Target, autophagy-related protein 27 (ATG27) from Vanderwaltozyma polyspora, possibly a single domain: LKCANNRVLRKYHIDKHSAKKSVARDTPPSKTTEKWYVNPCEEHPADDIYDGCDKSDDICGIVMVDLPVFNKDPFVIKRIEATDMASFTATEESNALVLRYTGISWGQNMVAANIRYFCDKNSNEDEITSSIWANNDISIIIKGPSGCKK

Starting antibody Fv: VH: QVQLVQSGAEVKKPGSSVKVSCKASGYTFTEYWMNWVRQAPGQGLEWIGIIYPGDSDTRYNAKFQGRVTITVDKSTTTAYMELSSLRSEDTAVYFCARLEFEGWKEAFDIWGQGTTVTVSS VL: DIQMTQSPSSLSASVGDRVTITCKASQSIRSYVAWYQQKPGKAPKFLIYAASSLQSGVPDRFSGSGSGTDFTLTISSLQPEDFATYFCQQYYSYPYTFGQGTKLEIK

Here is the predicted structure of the unmutated complex.
Amino acid sequence: LKCANNRVLRKYHIDKHSAKKSVARDTPPSKTTEKWYVNPCEEHPADDIYDGCDKSDDICGIVMVDLPVFNKDPFVIKRIEATDMASFTATEESNALVLRYTGISWGQNMVAANIRYFCDKNSNEDEITSSIWANNDISIIIKGPSGCKK
Amino acid sequence: QVQLVQSGAEVKKPGSSVKVSCKASGYTFTEYWMNWVRQAPGQGLEWIGIIYPGDSDTRYNAKFQGRVTITVDKSTTTAYMELSSLRSEDTAVYFCARLEFEGWKEAFDIWGQGTTVTVSS
Amino acid sequence: DIQMTQSPSSLSASVGDRVTITCKASQSIRSYVAWYQQKPGKAPKFLIYAASSLQSGVPDRFSGSGSGTDFTLTISSLQPEDFATYFCQQYYSYPYTFGQGTKLEIK
């Protein structure tokens, strides 16, 4: 009941939505694909999530590399999963609902995730509009109904 | 200093109603969920329902839906639970309990002393 | 409804013993489990949240573990004040449900 009872999250429509995005980058001689899934409230998991993600993940990120010059199948180089094993806080900034996850394990590293929700009253779905790495932190921006107050 | 003080014991006949009060003090009443939980003699705990005093958002265990009403009075910082159409199996100690919530934490951290309700003919 | 099944239902132990109490959920509830201690005639006392996180002021001889469906409460060296009934509780979904309790008695 993480979202239903949270003093911050209960003010928002966040309990009804998930978001997915796949971003391809051309990084010669390779191609890189980032696949992101965000569903902090667990109540409305996406019907079709990326292979290697779990519907119970709050955040799942998969980074794949494709080396077409070598006729090799794409392979995963990074997998990020935020679950109840990570620390979690929810706060409000002036124009955004912010979720912070810390203590996310990635190989020998610890990473943090910052999810910023901005309200878009004209949309029925959440959209990931940005996914940016800075050091070991991933910042994800979502626009949609989840960022709108009830 | 955080305290929940409940009304006194009740003896009721089958078919009647009981209303138990829970006076909160020592914290901001409107900022914490309030729950009602009961315990029949020699048995475990059974959750009845929850209310958020700030906006009266209320949820019930389906087992009690239609027979229970949970309310608050913000001016007296008091929660109430009313159970109607009483039966002998409703004989129990009734507790109010505050829900503490932060991050992944969710638990009943402060409990009232309990109110014994006895239903007998 | 998610059922929480505790075992054993009762347990006799001596001061200084290590005690383990188990709780099984009827479906996966991840780590959404709390543990409570209750003495006769008293309201329950909150001990552990998120399966393994100790509430402030709870002695460190208490510990919890588990994820998914199987959870344990352990008391590493039993003290006289620990003789009580212990309950697990799930908070994964409504309704909140409790285990039947484990009564811990002095041997």

All structures and outcomes here were computed predictions, not measurements. Numbering runs sequentially along each chain, and VH and VL mark the antibody's residues.

The site joined the target's N-terminal segment, from Leu1 to Arg10, with the loop and strand from Thr83 to Phe88. VH Trp33, Tyr52, Asp55 and Asp57 surrounded target Arg10, both chains hydrogen-bonded to target Asn5, and CDR-L3 held target Leu1. VH Trp104 reached across the two segments.

## Variant 1

The substitutions were VH Glu31Asp, Tyr52Trp and Lys105Tyr, with VL Ala50Lys. VH Glu31 had bonded through its backbone to target Arg7, and VH Tyr52 had rested against target Arg10; the other two had no lasting contact.

The variant scored above the starting design and became the parent sequence. VH Asp31 and Trp52 kept the old contacts, while VL Lys50 reached target Asp84 and hydrogen-bonded to its backbone. VH Trp104 also picked up target Tyr101. A lysine beside an acidic residue, or a broader ring against arginine, may have helped, but neither was isolated.

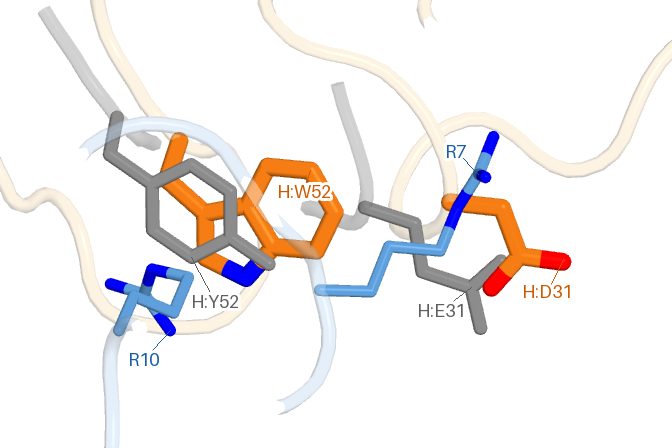
VH Tyr52Trp and Glu31Asp near target Arg7 and Arg10, with old side chains gray, new ones orange and target residues blue. Only one of the repeated predictions is pictured each time, with dashes for its possible hydrogen bonds; the text counts only contacts that most of the models share.

## Variant 2

VL Tyr92Asn replaced a CDR-L3 residue that had shared a backbone-to-backbone hydrogen bond with target Leu1.

It was predicted to be neutral and was not kept. VL Asn92 only grazed Leu1, but contacts appeared elsewhere, including a hydrogen bond from VH Arg59 to the backbone of target Ala4. These may have offset the loss.

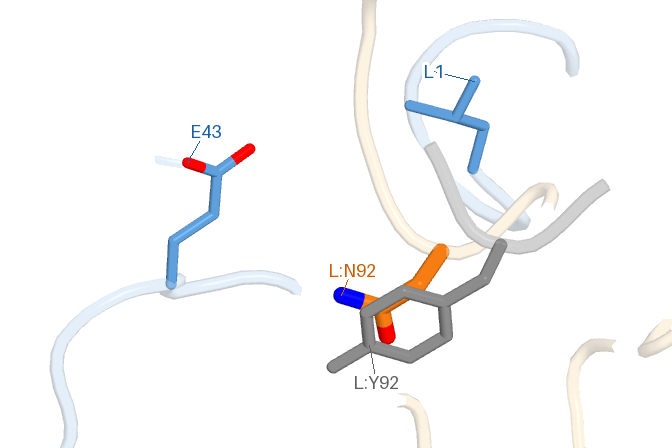
VL Tyr92Asn with target Leu1 and Glu43.

## Variant 3

VH Asp31Tyr was paired with VH Trp104Leu. The aspartate's backbone had bonded to target Arg7. The CDR-H3 tryptophan had lain against target Lys2, Asp58, Thr83, Asp84, Phe88 and Tyr101 and hydrogen-bonded to the Ala86 backbone.

The pair scored far below the parent sequence and was dropped. No reliable pose emerged. Leucine lacks the indole's broad face and hydrogen-bond donor, a plausible cause, although VH Tyr31 could have contributed.

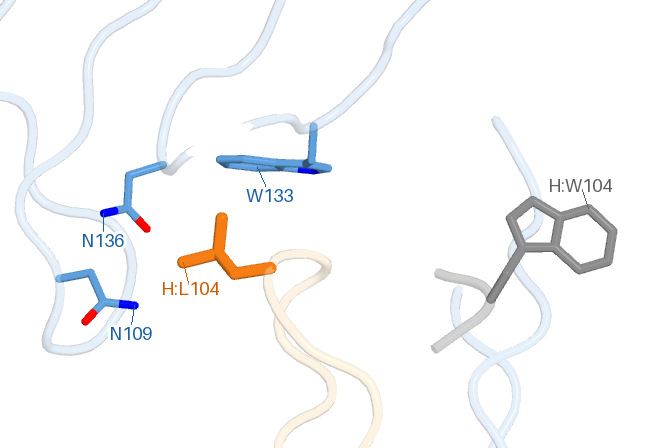
VH Trp104Leu, with the old binder overlaid on the new pose, near target Asn109, Trp133 and Asn136.

## Variant 4

VL Val33Leu and Ala34Asn altered CDR-L1 residues with no persistent target contact.

They were predicted to improve binding slightly and entered the parent sequence. Neither new side chain engaged the target. VH Arg59 gained a bond to the backbone of target Ala4, and VL Tyr92 lost its bond to target Leu1. Any benefit was probably indirect, perhaps through loop packing.

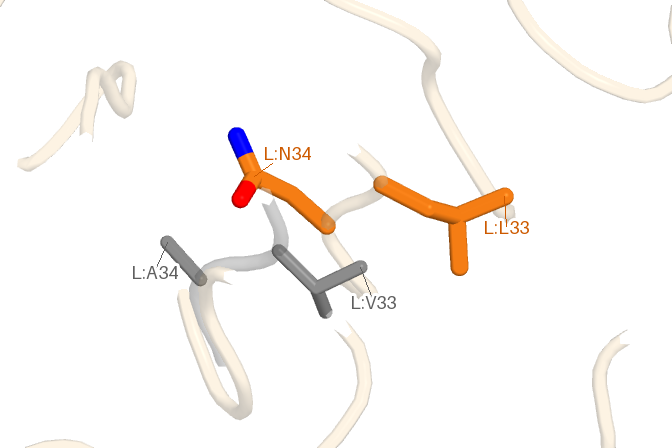
VL Val33Leu and Ala34Asn, with no target residue near enough to draw.

## Variant 5

VH Tyr105Thr accompanied VL Arg30Lys and Ser31Arg. Only VL Arg30 had engaged the target steadily, forming salt bridges with its Glu42 and Asp84 and a hydrogen bond to its Ser56 backbone.

The set was predicted to weaken binding and was discarded. VL Lys30 kept only target Glu42, while VL Arg31 took over the Asp84 bridge and touched target Met85. Contacts from VH Trp33 to target Arg10 and from VL Tyr91 to target Leu1 disappeared, suggesting that the rearranged charges may have shifted the wider interface.

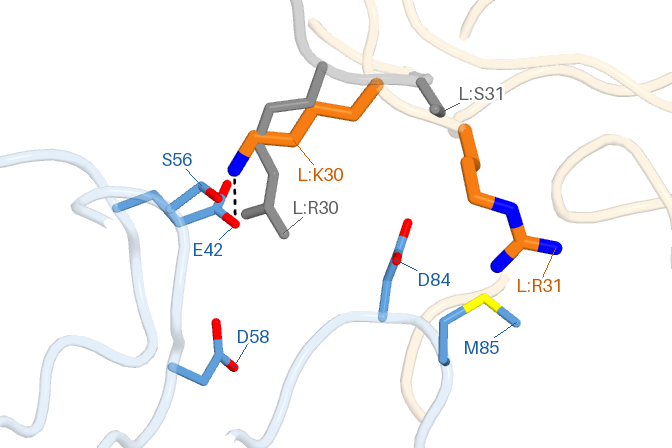
VL Arg30Lys and Ser31Arg with target Glu42, Ser56, Asp58, Asp84 and Met85.

## Variant 6

VH Trp52Tyr and Trp104Tyr changed, respectively, the ring against target Arg10 and the ring among target Lys2, Asp58, Phe88 and Tyr101.

This variant underperformed in silico, so the parent sequence stayed. VH Tyr52 still met Arg10. VH Tyr104 hydrogen-bonded to target Asp58 and the Thr83 backbone, but lost the Tyr101 contact and the Ala86 bond. The new polar contacts apparently did not compensate for a smaller ring at one or both positions.

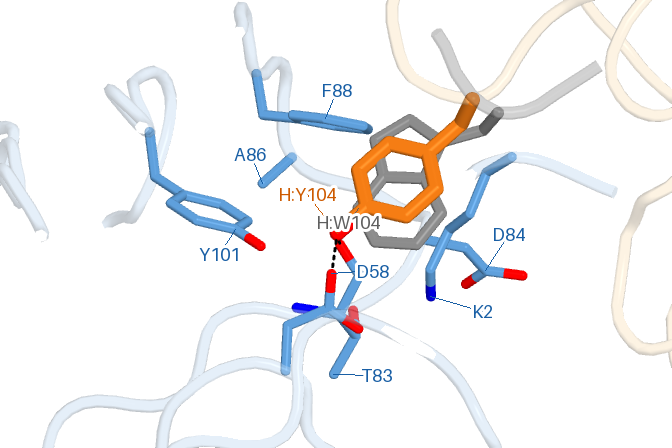
VH Trp104Tyr among target Lys2, Asp58, Thr83, Asp84, Ala86, Phe88 and Tyr101.

## Variant 7

VH Trp52Tyr and Trp104Phe replaced the same tryptophans, at target Arg10 and the patch around target Phe88.

The pair was predicted to impair binding and was not retained. VH Tyr52 touched target Arg7 and Arg10. VH Phe104 preserved the tryptophan's packing partners but could not donate its hydrogen bond to target Ala86. That loss may have mattered, though the shared VH Trp52Tyr could also explain both this result and variant 6.

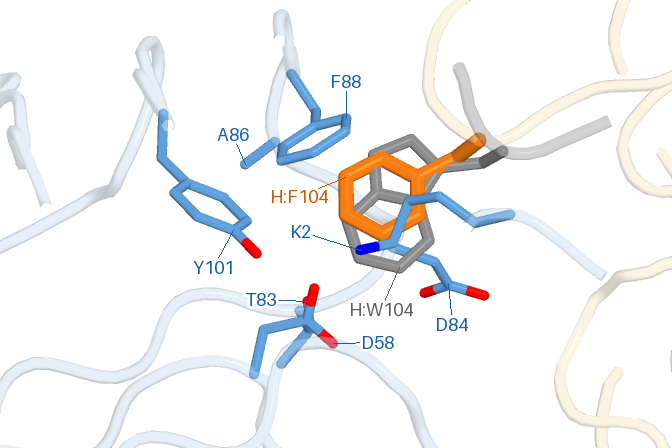
VH Trp104Phe among target Lys2, Asp58, Thr83, Asp84, Ala86, Phe88 and Tyr101.

## Variant 8

VH Trp52Tyr came with VH Glu100Thr and Tyr105Thr. The tryptophan had covered target Arg10; neither CDR-H3 residue had made a stable contact.

The variant scored far below the parent sequence and was set aside. Its pose was too uncertain to read. Removing VH Glu100 may have disturbed the loop's shape or charge balance, but the effects could not be separated.

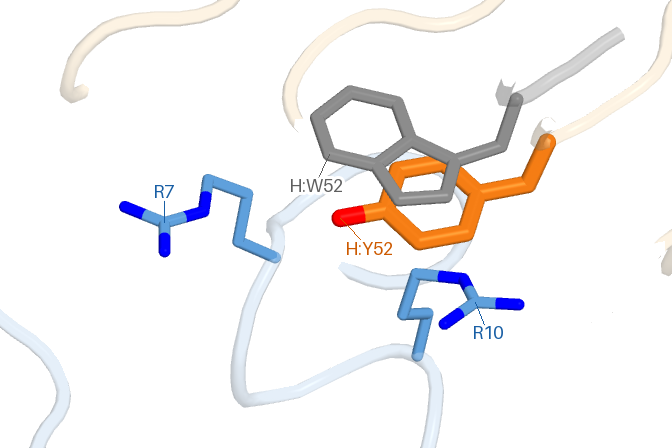
VH Trp52Tyr with target Arg7 and Arg10.

## Variant 9

The substitutions were VH Ile50Gln, Phe101Ile and Tyr105Thr. In CDR-H2, Ile50 had just brushed target Asn5. In CDR-H3, Phe101 had leaned on that asparagine, and Tyr105 had no regular target partner.

The combination was predicted to strengthen binding and became the parent sequence. Contacts at these positions were unchanged, and VL Arg30 lost its bond to target Ser56, so the contacts did not explain the gain. VH Thr105, also present in variants 5 and 8, was evidently tolerated here.

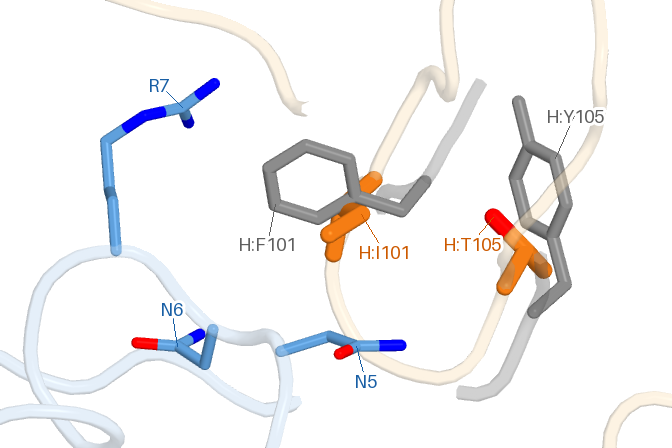
VH Phe101Ile and Tyr105Thr with target Asn5, Asn6 and Arg7.

## Variant 10

VH Ile101Phe, Ala107Gly and Ile110Tyr all lay in CDR-H3. Of the old residues, only Ile101 had steadily touched the target, at Asn5.

The variant scored about level with the parent sequence, which was kept. VH Phe101 lay against target Asn6 and Arg7, while VH Leu99 took up Asn5. The loop seemed able to redistribute these contacts, which cautioned against crediting isoleucine alone for variant 9.

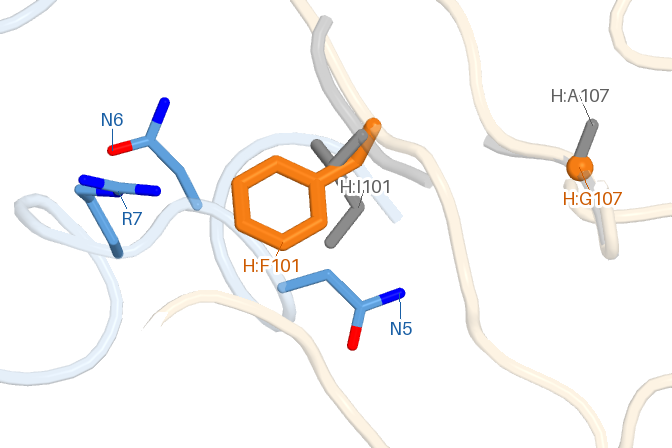
VH Ile101Phe and Ala107Gly with target Asn5, Asn6 and Arg7.

## Variant 11

VH Ile101Val, Ala107Tyr and Ile110Tyr changed the same positions, whose sole contact had been with target Asn5.

The set was predicted to be neutral and was not adopted. VH Val101 still reached Asn5, as might be expected of a similar branched side chain. VH Trp104 gave up target Asp58, Thr83 and the Ala86 bond but gained target Cys3 and Leu9, possibly an even trade.

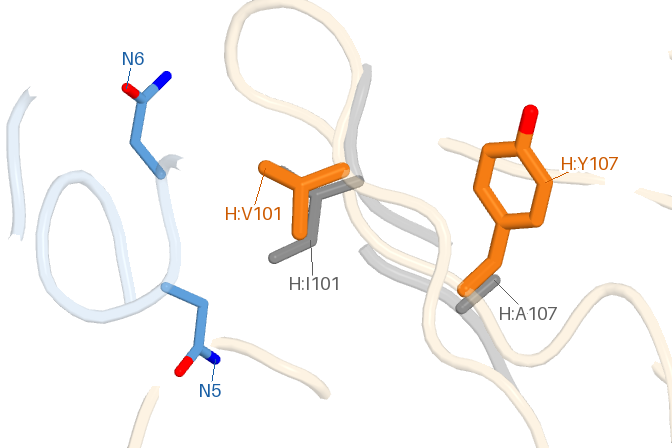
VH Ile101Val and Ala107Tyr with target Asn5 and Asn6.

## Variant 12

VH Asp55Glu lengthened a CDR-H2 side chain that had formed a salt bridge with target Arg10.

The substitution was predicted to be deleterious and was dropped. The bridge survived and VH Arg59 bonded to target Asn5, but VL Tyr91 lost its backbone bond to target Leu1. Since charge was unchanged, the extra methylene may have nudged the antibody out of position.

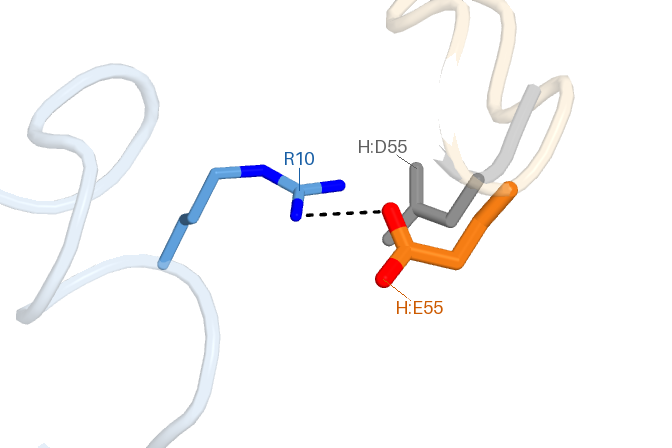
VH Asp55Glu beside target Arg10.

## Variant 13

VH Ala107Tyr and Ile110Tyr enlarged two residues without lasting target contacts, leaving VH Ile101 in place.

The pair scored below the parent sequence and was not carried forward. Despite a new salt bridge from VH Glu100 to target Arg7, VH Trp104 lost the same contacts as in variant 11 and gained no replacements. The smaller VH Val101 in that variant may have left room for the added bulk.

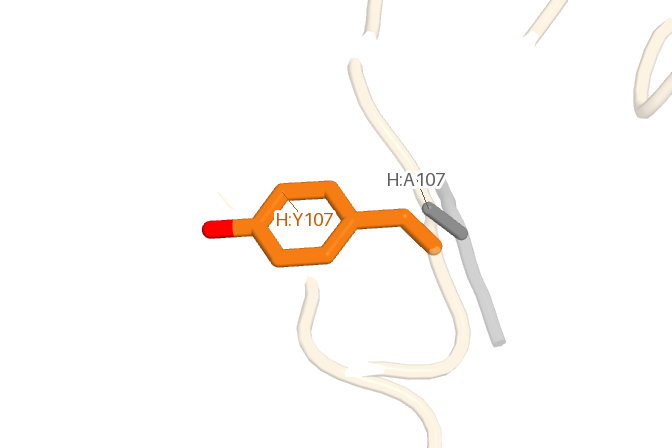
VH Ala107Tyr, with no target residue near enough to draw.

## Variant 14

VL Tyr91Met replaced a CDR-L3 aromatic whose backbone had bonded to that of target Leu1.

It was predicted to weaken binding greatly, and the parent sequence stood. The backbone bond persisted, but VH Ile101 lost target Asn5, VH Trp104 lost target Asp58 and Thr83, and VH Arg59 approached the like charge of target Lys150. The ring may have been supporting CDR-H3.

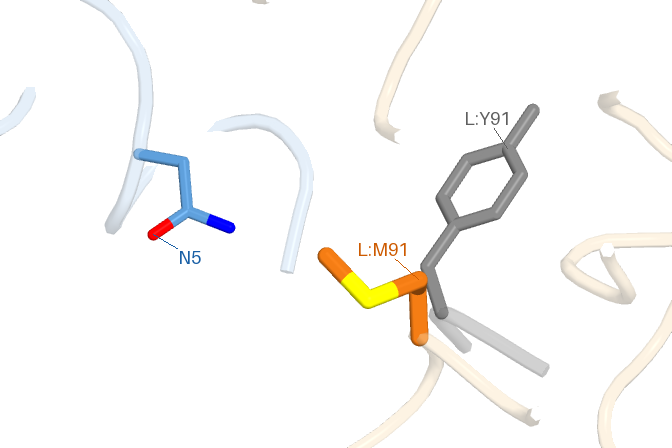
VL Tyr91Met with target Asn5.

## Final design

The best design was variant 9: VH: QVQLVQSGAEVKKPGSSVKVSCKASGYTFTDYWMNWVRQAPGQGLEWIGQIWPGDSDTRYNAKFQGRVTITVDKSTTTAYMELSSLRSEDTAVYFCARLEIEGWTEAFDIWGQGTTVTVSS VL: DIQMTQSPSSLSASVGDRVTITCKASQSIRSYLNWYQQKPGKAPKFLIYKASSLQSGVPDRFSGSGSGTDFTLTISSLQPEDFATYFCQQYYSYPYTFGQGTKLEIK

It carried VH Glu31Asp, Ile50Gln, Tyr52Trp, Phe101Ile and Lys105Thr, with VL Val33Leu, Ala34Asn and Ala50Lys. It scored far above the start, with moderate confidence in the modeled interface.

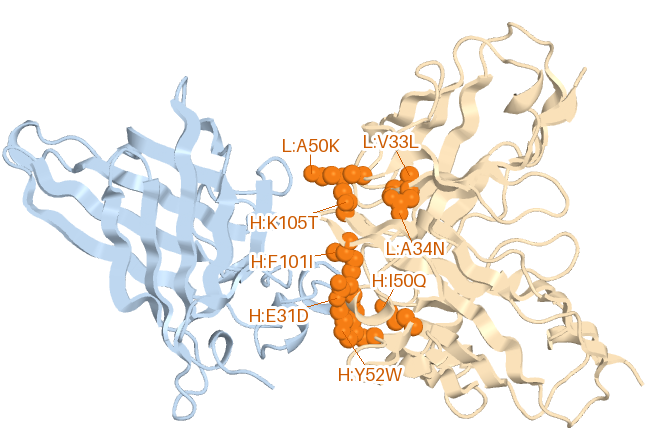
The final complex, with the target pale blue, the binder pale orange and side chains differing from the start as orange spheres.

## What the predictions favored

Around target Arg10, the predictions favored tryptophans at VH 33 and 52 and aspartates at VH 55 and 57. Target Leu1 and Asn5 were held by packing and hydrogen bonds from VH Glu106 and VL Tyr94 and Tyr96, while VH 101 accepted several hydrophobic side chains, depending on its neighbors. The patch around target Ala86 and Phe88 appeared to suit a large aromatic donor, VH Trp104, and target Asp84 was met by the donors VL Tyr32 and Lys50.

Single substitutions argued against lengthening VH Asp55 or exchanging the VL Tyr91 ring for methionine, even though their direct bonds survived. Combined substitutions argued, less certainly, against shrinking VH Trp52 or Trp104, removing VH Glu100, rearranging the CDR-L1 charges, or placing tyrosines at VH 107 and 110 while keeping VH Ile101.